The target is the co-chaperone DjlA N-terminal domain-containing protein from Niveibacterium.

Target sequence: MRSYPVNSPEAAARLICMAILADGRLHDREVALLDQHMIPDAVGITKDTLVQVLLDCCRDLVDEAEQSRVHLLENARIDRLAADITRPELRRTVCSAILVMAKADGQVTVGEQRLLLQLMERWGLSLDTLAG

Starting minibinder: MSRSDKRIVLRIALKLLIIQAKEIGDEEGERILRKLKRLENADDEELERKVFELQEEVKELRRRRRR

Folding the sequences together gives this model.
């Protein structure tokens, strides 16, 4: 996967994109959330940039799969992506954004739940700390 | 990534490009949209080969409109 600067909006957005990919499909409600600016504004990017980050993530995963087996939520991948976010407020923002997307669909998929729990565990967060 | 996971990722990318192409809203955007919709029935190899080519076309069209 390509590199983004530590604590960059792109690095934060990519973790949110991993939640969309872990769900296994892109719902019309998730597209609407991108248009409502809640998630792009929270991360500090435009909607167009967030969509481009998601497309770039898709391309990187496919390119990686040509050379080896790829598992989206494998511990090593999540460790690498999570290490790019070190600021506590940005960590809370990422986890809150993932939770908002999951709630908006009315269903929290196993993939979204696993990713959120992995991030919360690595970052020492709880649902109480995300209620902001 | 298993064959099913790769297919899922490619199909999400295709859906995002269709959304972007619809937002362009002119003849060039409609031409690319038609190409993207043909890929909905393509096998995984053709989809992988062509979808990111079309991503570059969509990206260039959007860039030109942002002058």
């Amino acid at each position: 996967m390509r590199s983004y600067p530590v604590n960059s909006p792109e690095a934060a957005a990519r973790l949110i994109c991993m939640a969309i990919l872990a769900d296994g499909r892109l719902h019309d409600r998730e597209v609407a959330l991108l248009d409502q600016h809640m998630i792009p504004d929270a991360v500090g990017i435009t909607k167009d940039t967030l969509v481009q980050v998601l497309l770039d993530c898709c391309r990187d995963l496919v390119d990686e799969a040509e050379q080896s087996r790829v598992h989206l939520l494998e511990n090593a991948r999540i460790d690498r992506l999570a290490a790019d976010i070190t600021r506590p407020e940005l960590r809370r923002t990422v986890c809150s954004a993932i939770l908002v997307m999951a709630k908006a669909d009315g269903q929290v998929t196993v993939g979204e739940q696993r990713l959120l729990l992995q991030l919360m565990e690595r970052w020492g967060l709880s649902l109480d700390t995300l209620a902001g | 990534m298993s064959r099913s996971d790769k297919r899922i990722v490619l199909r999400i990318a295709l859906k995002l490009l269709i959304i972007q192409a619809k937002e362009i809203g002119d003849e060039e955007g409609e031409r690319i949209l038609r190409k993207l919709k043909r890929l909905e029935n393509a096998d995984d190899e053709e989809l992988e080969r062509k979808v990111f080519e079309l991503q570059e076309e969509v990206k260039e069209l959007r860039r030109r409109r942002r002058r």

All structures and effects on binding described here are computational predictions, not measurements.

## Mutant 1: L17F+Q55Y

L17F+Q55Y is predicted to be a severely compromised binder relative to the starting design, which remains the reference. Originally, the binder's Leu17, in helix 1, rests against target Leu55, while its Gln55, in helix 3, grazes the same area. The mutant cannot be placed reliably on the target. Two aromatic rings may crowd this patch, but neither can be blamed individually.

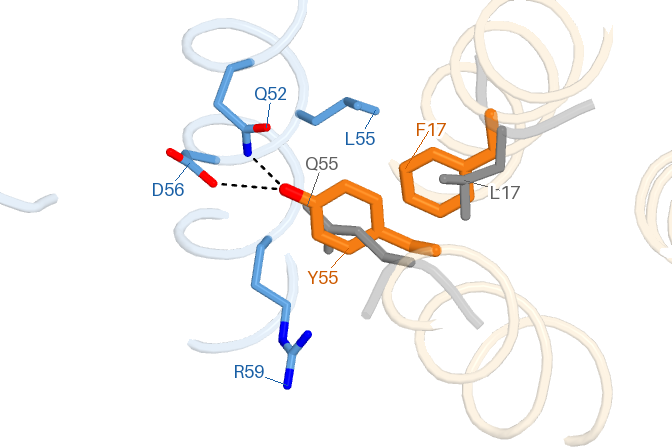
L17F+Q55Y near target Gln52, Leu55, Asp56 and Arg59, with old side chains gray, new ones orange and target residues blue. In every panel, a dashed line is a polar contact in that particular model; only those that persist from model to model count as bonds in the text.

## Mutant 2: E48D

With E48D, predicted binding comes out about equal to the reference, which is kept. Binder Glu48, in helix 3, touches target Val62 and lies near the like-charged Glu66. The shorter aspartate loses the Val62 contact and keeps the charge, suggesting that this contact contributes little.

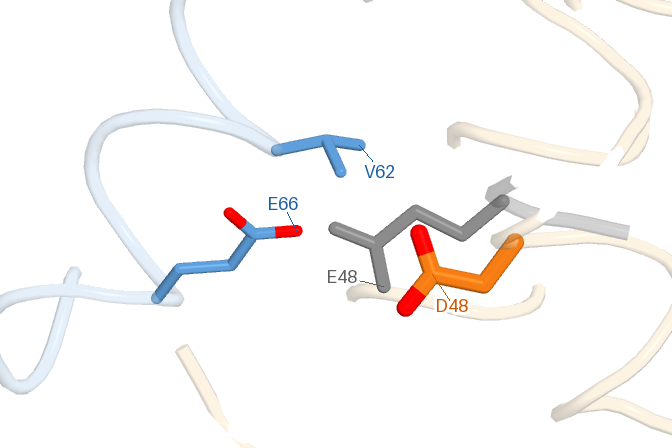
E48D with target Val62 and Glu66.

## Mutant 3: F52W

F52W is flagged for a possible large affinity gain and becomes the reference. In helix 3, the binder's tryptophan meets the same target residues as phenylalanine did: Cys58, Arg59 and Val62. Binder Val9 now reaches Val62 too. The broader ring probably covers this surface more fully, including the nonpolar stem of Arg59.

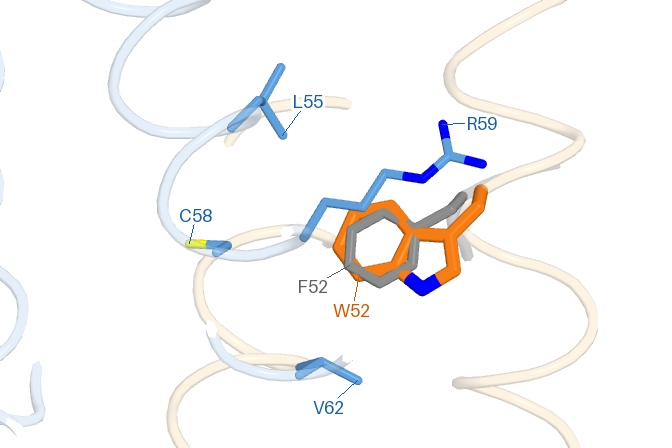
F52W with target Leu55, Cys58, Arg59 and Val62.

## Mutant 4: K59E

For K59E, predicted affinity is similar to that of the reference, so the substitution is dropped. Binder Lys59, in helix 3, has no lasting target contact, and glutamate only brushes target Gln52. Binder Ile12 also picks up target Cys58. The charge reversal is probably tolerated because it sits at the margin of the interface.

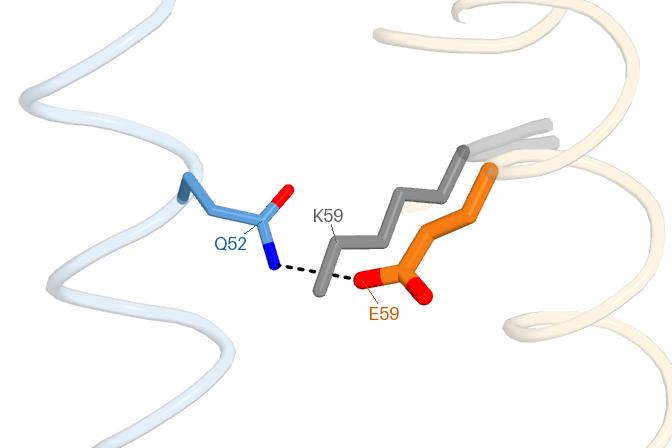
K59E with target Gln52.

## Mutant 5: K15F

The computed verdict on K15F is a greatly impaired binder, and the reference stands. Binder Lys15, in helix 1, lies against target Leu26, hydrogen-bonds to its backbone and forms a salt bridge with Asp28. Phenylalanine touches Leu26 and Val31 but can make neither polar interaction. In this sequence, the added nonpolar contact apparently fails to compensate.

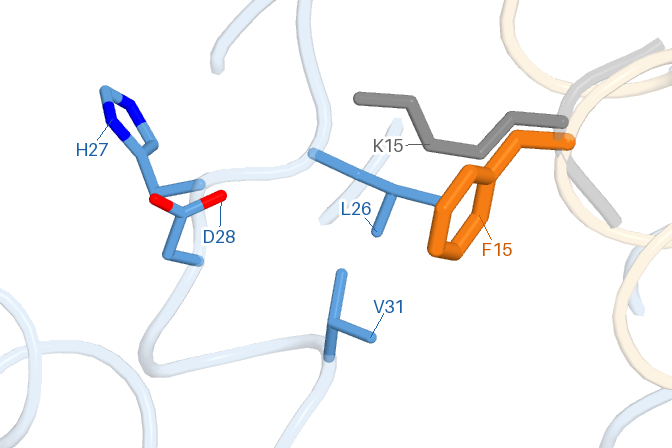
K15F with target Leu26, His27, Asp28 and Val31.

## Mutant 6: M1F+A13Q+E48D

Under M1F+A13Q+E48D, the interface is expected to become much weaker, and the mutant is discarded. In the reference, the binder's terminal Met1 touches target Leu61 and Val70 and pairs with the Val70 backbone, Ala13 in helix 1 sits against Cys58, and Glu48 meets Val62. No dependable binding arrangement emerges for the mutant. Since E48D alone was neutral, suspicion falls on the other two: glutamine might not fit where alanine did, though this is not isolated.

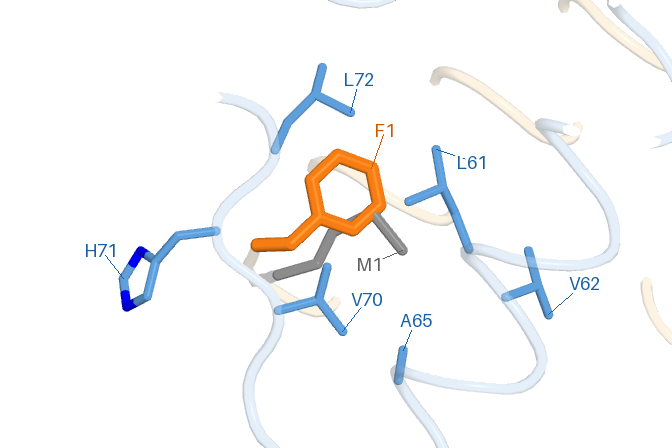
M1F, overlaid on the reference pose, with target Leu61, Val62, Ala65, Val70, His71 and Leu72.

## Mutant 7: W52L

W52L behaves as a severely compromised binder in the prediction, so tryptophan stays. Where binder Trp52 spans target Cys58, Arg59 and Val62, leucine reaches only Arg59. Tryptophan outperforms both phenylalanine and leucine, which suggests that this position needs a broad surface as well as hydrophobicity.

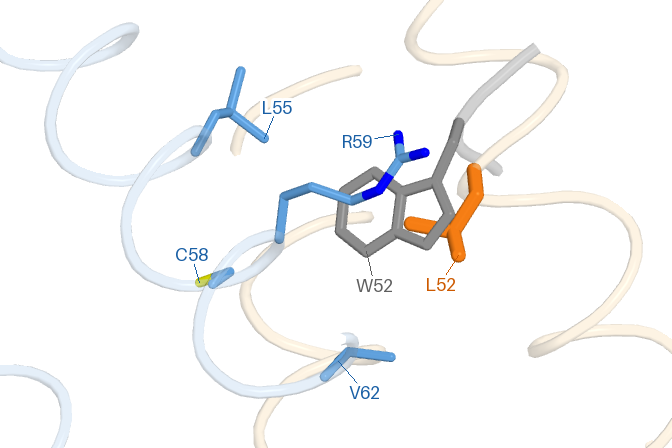
W52L with target Leu55, Cys58, Arg59 and Val62.

## Mutant 8: I12N+Q55R

With I12N+Q55R, predicted binding comes out stronger, and this becomes the reference. Binder Ile12, in helix 1, made nonpolar contacts with target Leu21, Arg25 and Leu26. Asparagine gives up Leu21 but hydrogen-bonds to the backbone of Gly24 and Leu26, a good use of an amide beside a loop.

Binder Gln55 had been hydrogen-bonded to target Arg59. Arginine instead lies along target Leu55, hydrogen-bonds to the side chain and backbone of Gln52, and forms a salt bridge with Asp56. Binder Leu16 loses target Val51, and binder Glu56 loses its salt bridge to Arg59. Either substitution, or both, could account for the net gain.

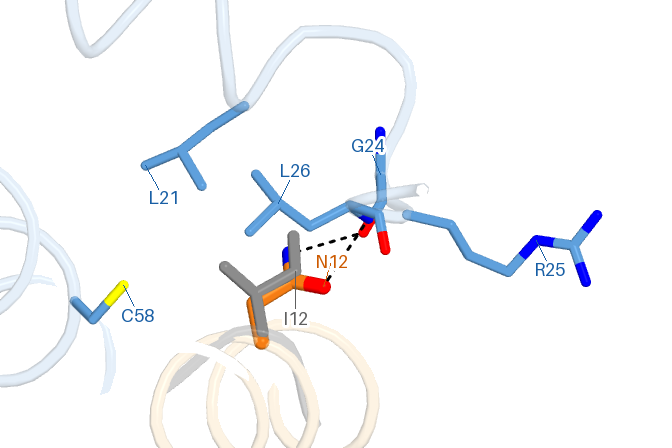
I12N with target Leu21, Gly24, Arg25, Leu26 and Cys58.

## Mutant 9: K15M

K15M is flagged for a possible large affinity loss and is not kept. Methionine resembles the binder's Lys15 in shape but lacks its charged tip. The hydrogen bond to the target's Leu26 backbone and the Asp28 salt bridge disappear, leaving only a glancing contact with Leu26. Binder Asn12 gains target Leu21, but little seems to replace what lysine supplied.

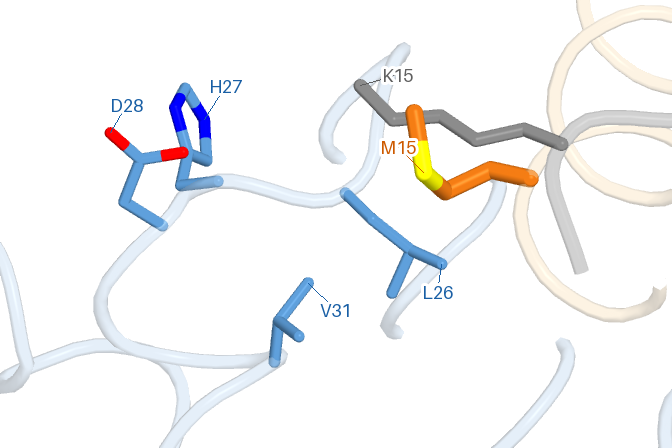
K15M with target Leu26, His27, Asp28 and Val31.

## Mutant 10: M1K+V9I+L17K

For M1K+V9I+L17K, predicted affinity is far lower, and the reference is unchanged. Binder Lys1 loses methionine's hold on target Val70. In helix 1, Ile9 adds target Leu61 to valine's contacts with Cys58 and Val62, while Lys17 still touches target Leu55 but brings a charge to that nonpolar spot. Binder Arg55 also loses its hydrogen bonds to target Gln52. The loss cannot be assigned to any one substitution.

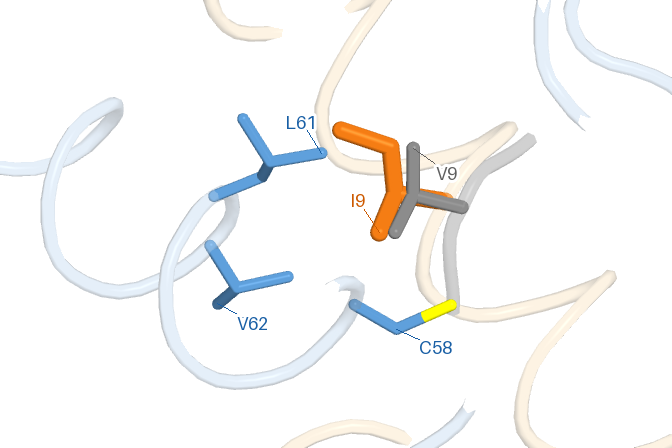
V9I with target Cys58, Leu61 and Val62.

## Mutant 11: L16K

The computed verdict on L16K is an equivalent binder, so leucine stays. Binder Leu16, in helix 1, nestles among target Leu26, Leu54 and Leu55. Lysine keeps Leu54, hydrogen-bonds to the His27 backbone and forms a salt bridge with Glu30. Elsewhere, binder Asn12 loses its backbone partners, while binder Asp5 gains a hydrogen bond to the target's Leu72 backbone. Gains and losses appear to cancel, perhaps because lysine is long enough to carry its charge beyond the nonpolar patch.

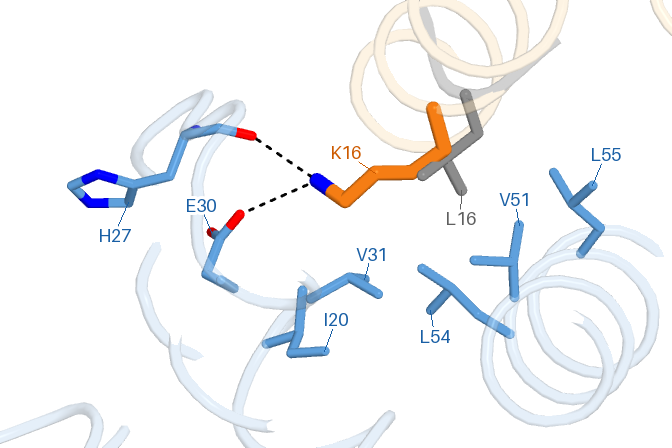
L16K with target Ile20, His27, Glu30, Val31, Val51, Leu54 and Leu55.

## Mutant 12: I8D

Under I8D, the interface is expected to become stronger, making this the new reference. Binder Ile8, in helix 1, touched target Gly24 and Arg25. Aspartate stays against Arg25 and adds a salt bridge to it, and binder Arg11 now contacts Arg25 as well. An acid plausibly suits this positively charged loop residue better than a hydrocarbon does.

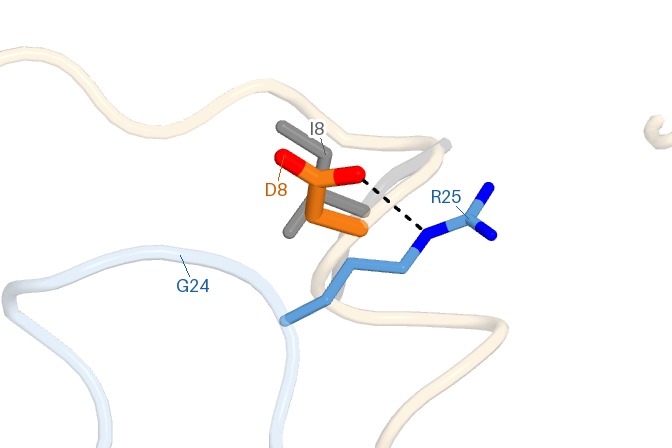
I8D with target Gly24 and Arg25.

## Mutant 13: R55L

R55L is modelled as a severely compromised binder and is rejected. Leucine preserves the contact with target Leu55 but loses the binder arginine's hydrogen bonds to target Gln52 and its salt bridge with Asp56. Renewed contact between binder Met1 and target Val70 does not rescue it. Because this substitution is made alone, it supports a substantial role for the arginine's charged head.

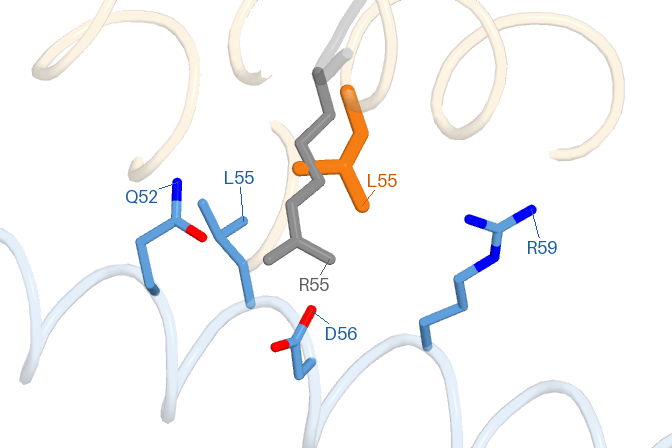
R55L with target Gln52, Leu55, Asp56 and Arg59.

## Mutant 14: M1S+S2N+K15F

With M1S+S2N+K15F, predicted binding comes out stronger, and all three substitutions enter the reference. Binder Met1 had only skimmed the target, and Ser2 made no persistent contact. Now Ser1 brushes target Leu73 and Arg114, and Asn2 brushes Arg69, Val70 and His71. Phe15 again gives up lysine's polar bonds, but lies across target Leu26, His27, Asp28 and Val31.

K15F alone was strongly unfavorable in mutant 5, where the ring had fewer neighbors. The substitutions since adopted at binder positions 8, 12 and 55 may let it sit better, or the new N terminus may supply the gain. The contacts do not settle which.

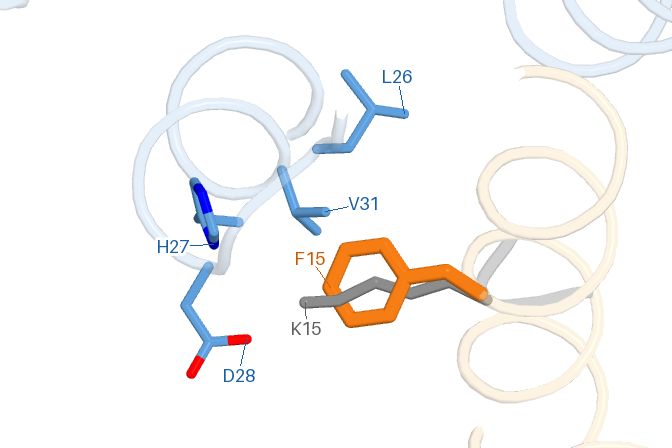
K15F with target Leu26, His27, Asp28 and Val31.

## Mutant 15: L10F

L10F is flagged for a possible affinity loss, so leucine is retained. At this helix 1 position, both side chains touch target Val62, and the ring finds no new partner. Binder Glu48 loses Val62, and binder Arg11 sits near the like-charged target Arg25, although binder Asp8 regains a salt bridge to Arg25 that had lapsed in the reference. The extra bulk may shift the helix, but the contacts give no clear explanation.

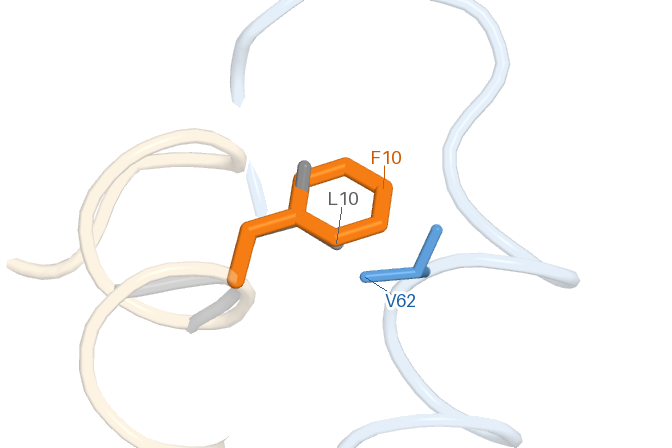
L10F with target Val62.

## Mutant 16: K6I+D8Q+R11E

For K6I+D8Q+R11E, all in helix 1, predicted affinity is lower, and the reference holds. Binder Ile6 keeps lysine's contacts with target Val62 and Ala65 but loses Ser68, including a hydrogen bond between the backbones. Gln8 touches target Gly24 and Arg25 without aspartate's charge. Glu11 only grazes Arg25, despite their opposite charges, and binder Asn12 loses contact with it. A looser hold on Arg25 may contribute, but the individual effects cannot be separated.

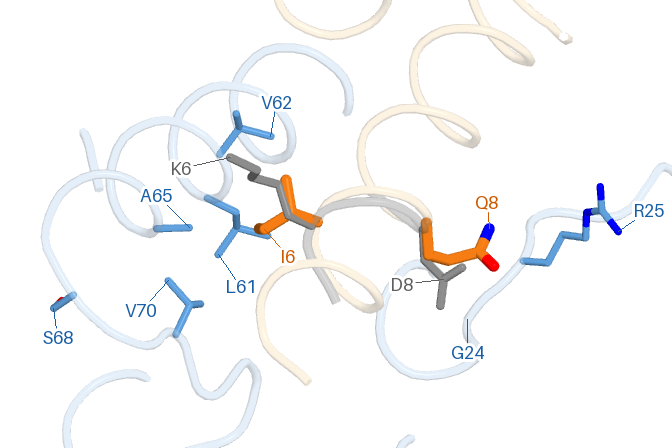
K6I and D8Q with target Gly24, Arg25, Leu61, Val62, Ala65, Ser68 and Val70.

## What the predictions favor

The best design is mutant 14, which carries M1S+S2N+I8D+I12N+K15F+F52W+Q55R relative to the start. It is predicted to bind far better than the starting design, with a confidently modelled interface.

Final sequence: SNRSDKRDVLRNALFLLIIQAKEIGDEEGERILRKLKRLENADDEELERKVWELREEVKELRRRRRR

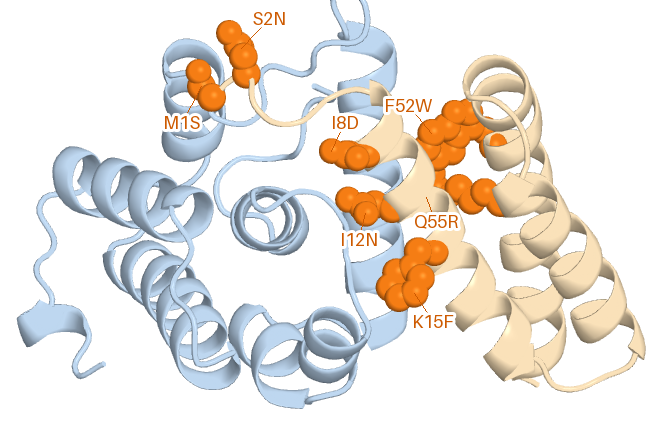
The final complex, with the target pale blue, the binder pale orange and side chains that differ from the start as orange spheres.

Along the target helix running from Val51 to Val62, the predictions favor tryptophan at binder position 52, over Cys58 and Arg59, and arginine at position 55, reaching Gln52 and Asp56. Binder Val9, Leu10, Ala13, Leu16 and Leu17 supply the neighboring nonpolar surface, although position 16 tolerates lysine. Binder Glu23 pairs with target Lys47, and binder Arg62 and Arg66 with target Asp48, but these salt bridges are untested.

At the target's Gly24 to His27 loop, the predictions favor aspartate at binder position 8, beside Arg25. Asparagine at 12 bonds to the loop backbone, though its benefit is not isolated. Position 15 depends on context: lysine beats phenylalanine and methionine in single substitutions, yet phenylalanine works in the final combination.

The predictions argue against leucine at binder positions 52 and 55, methionine at 15 and phenylalanine at 10. Larger or charged residues at 13 and 17 deserve caution, though they appear only in combined mutants. E48D and K59E offer no predicted benefit.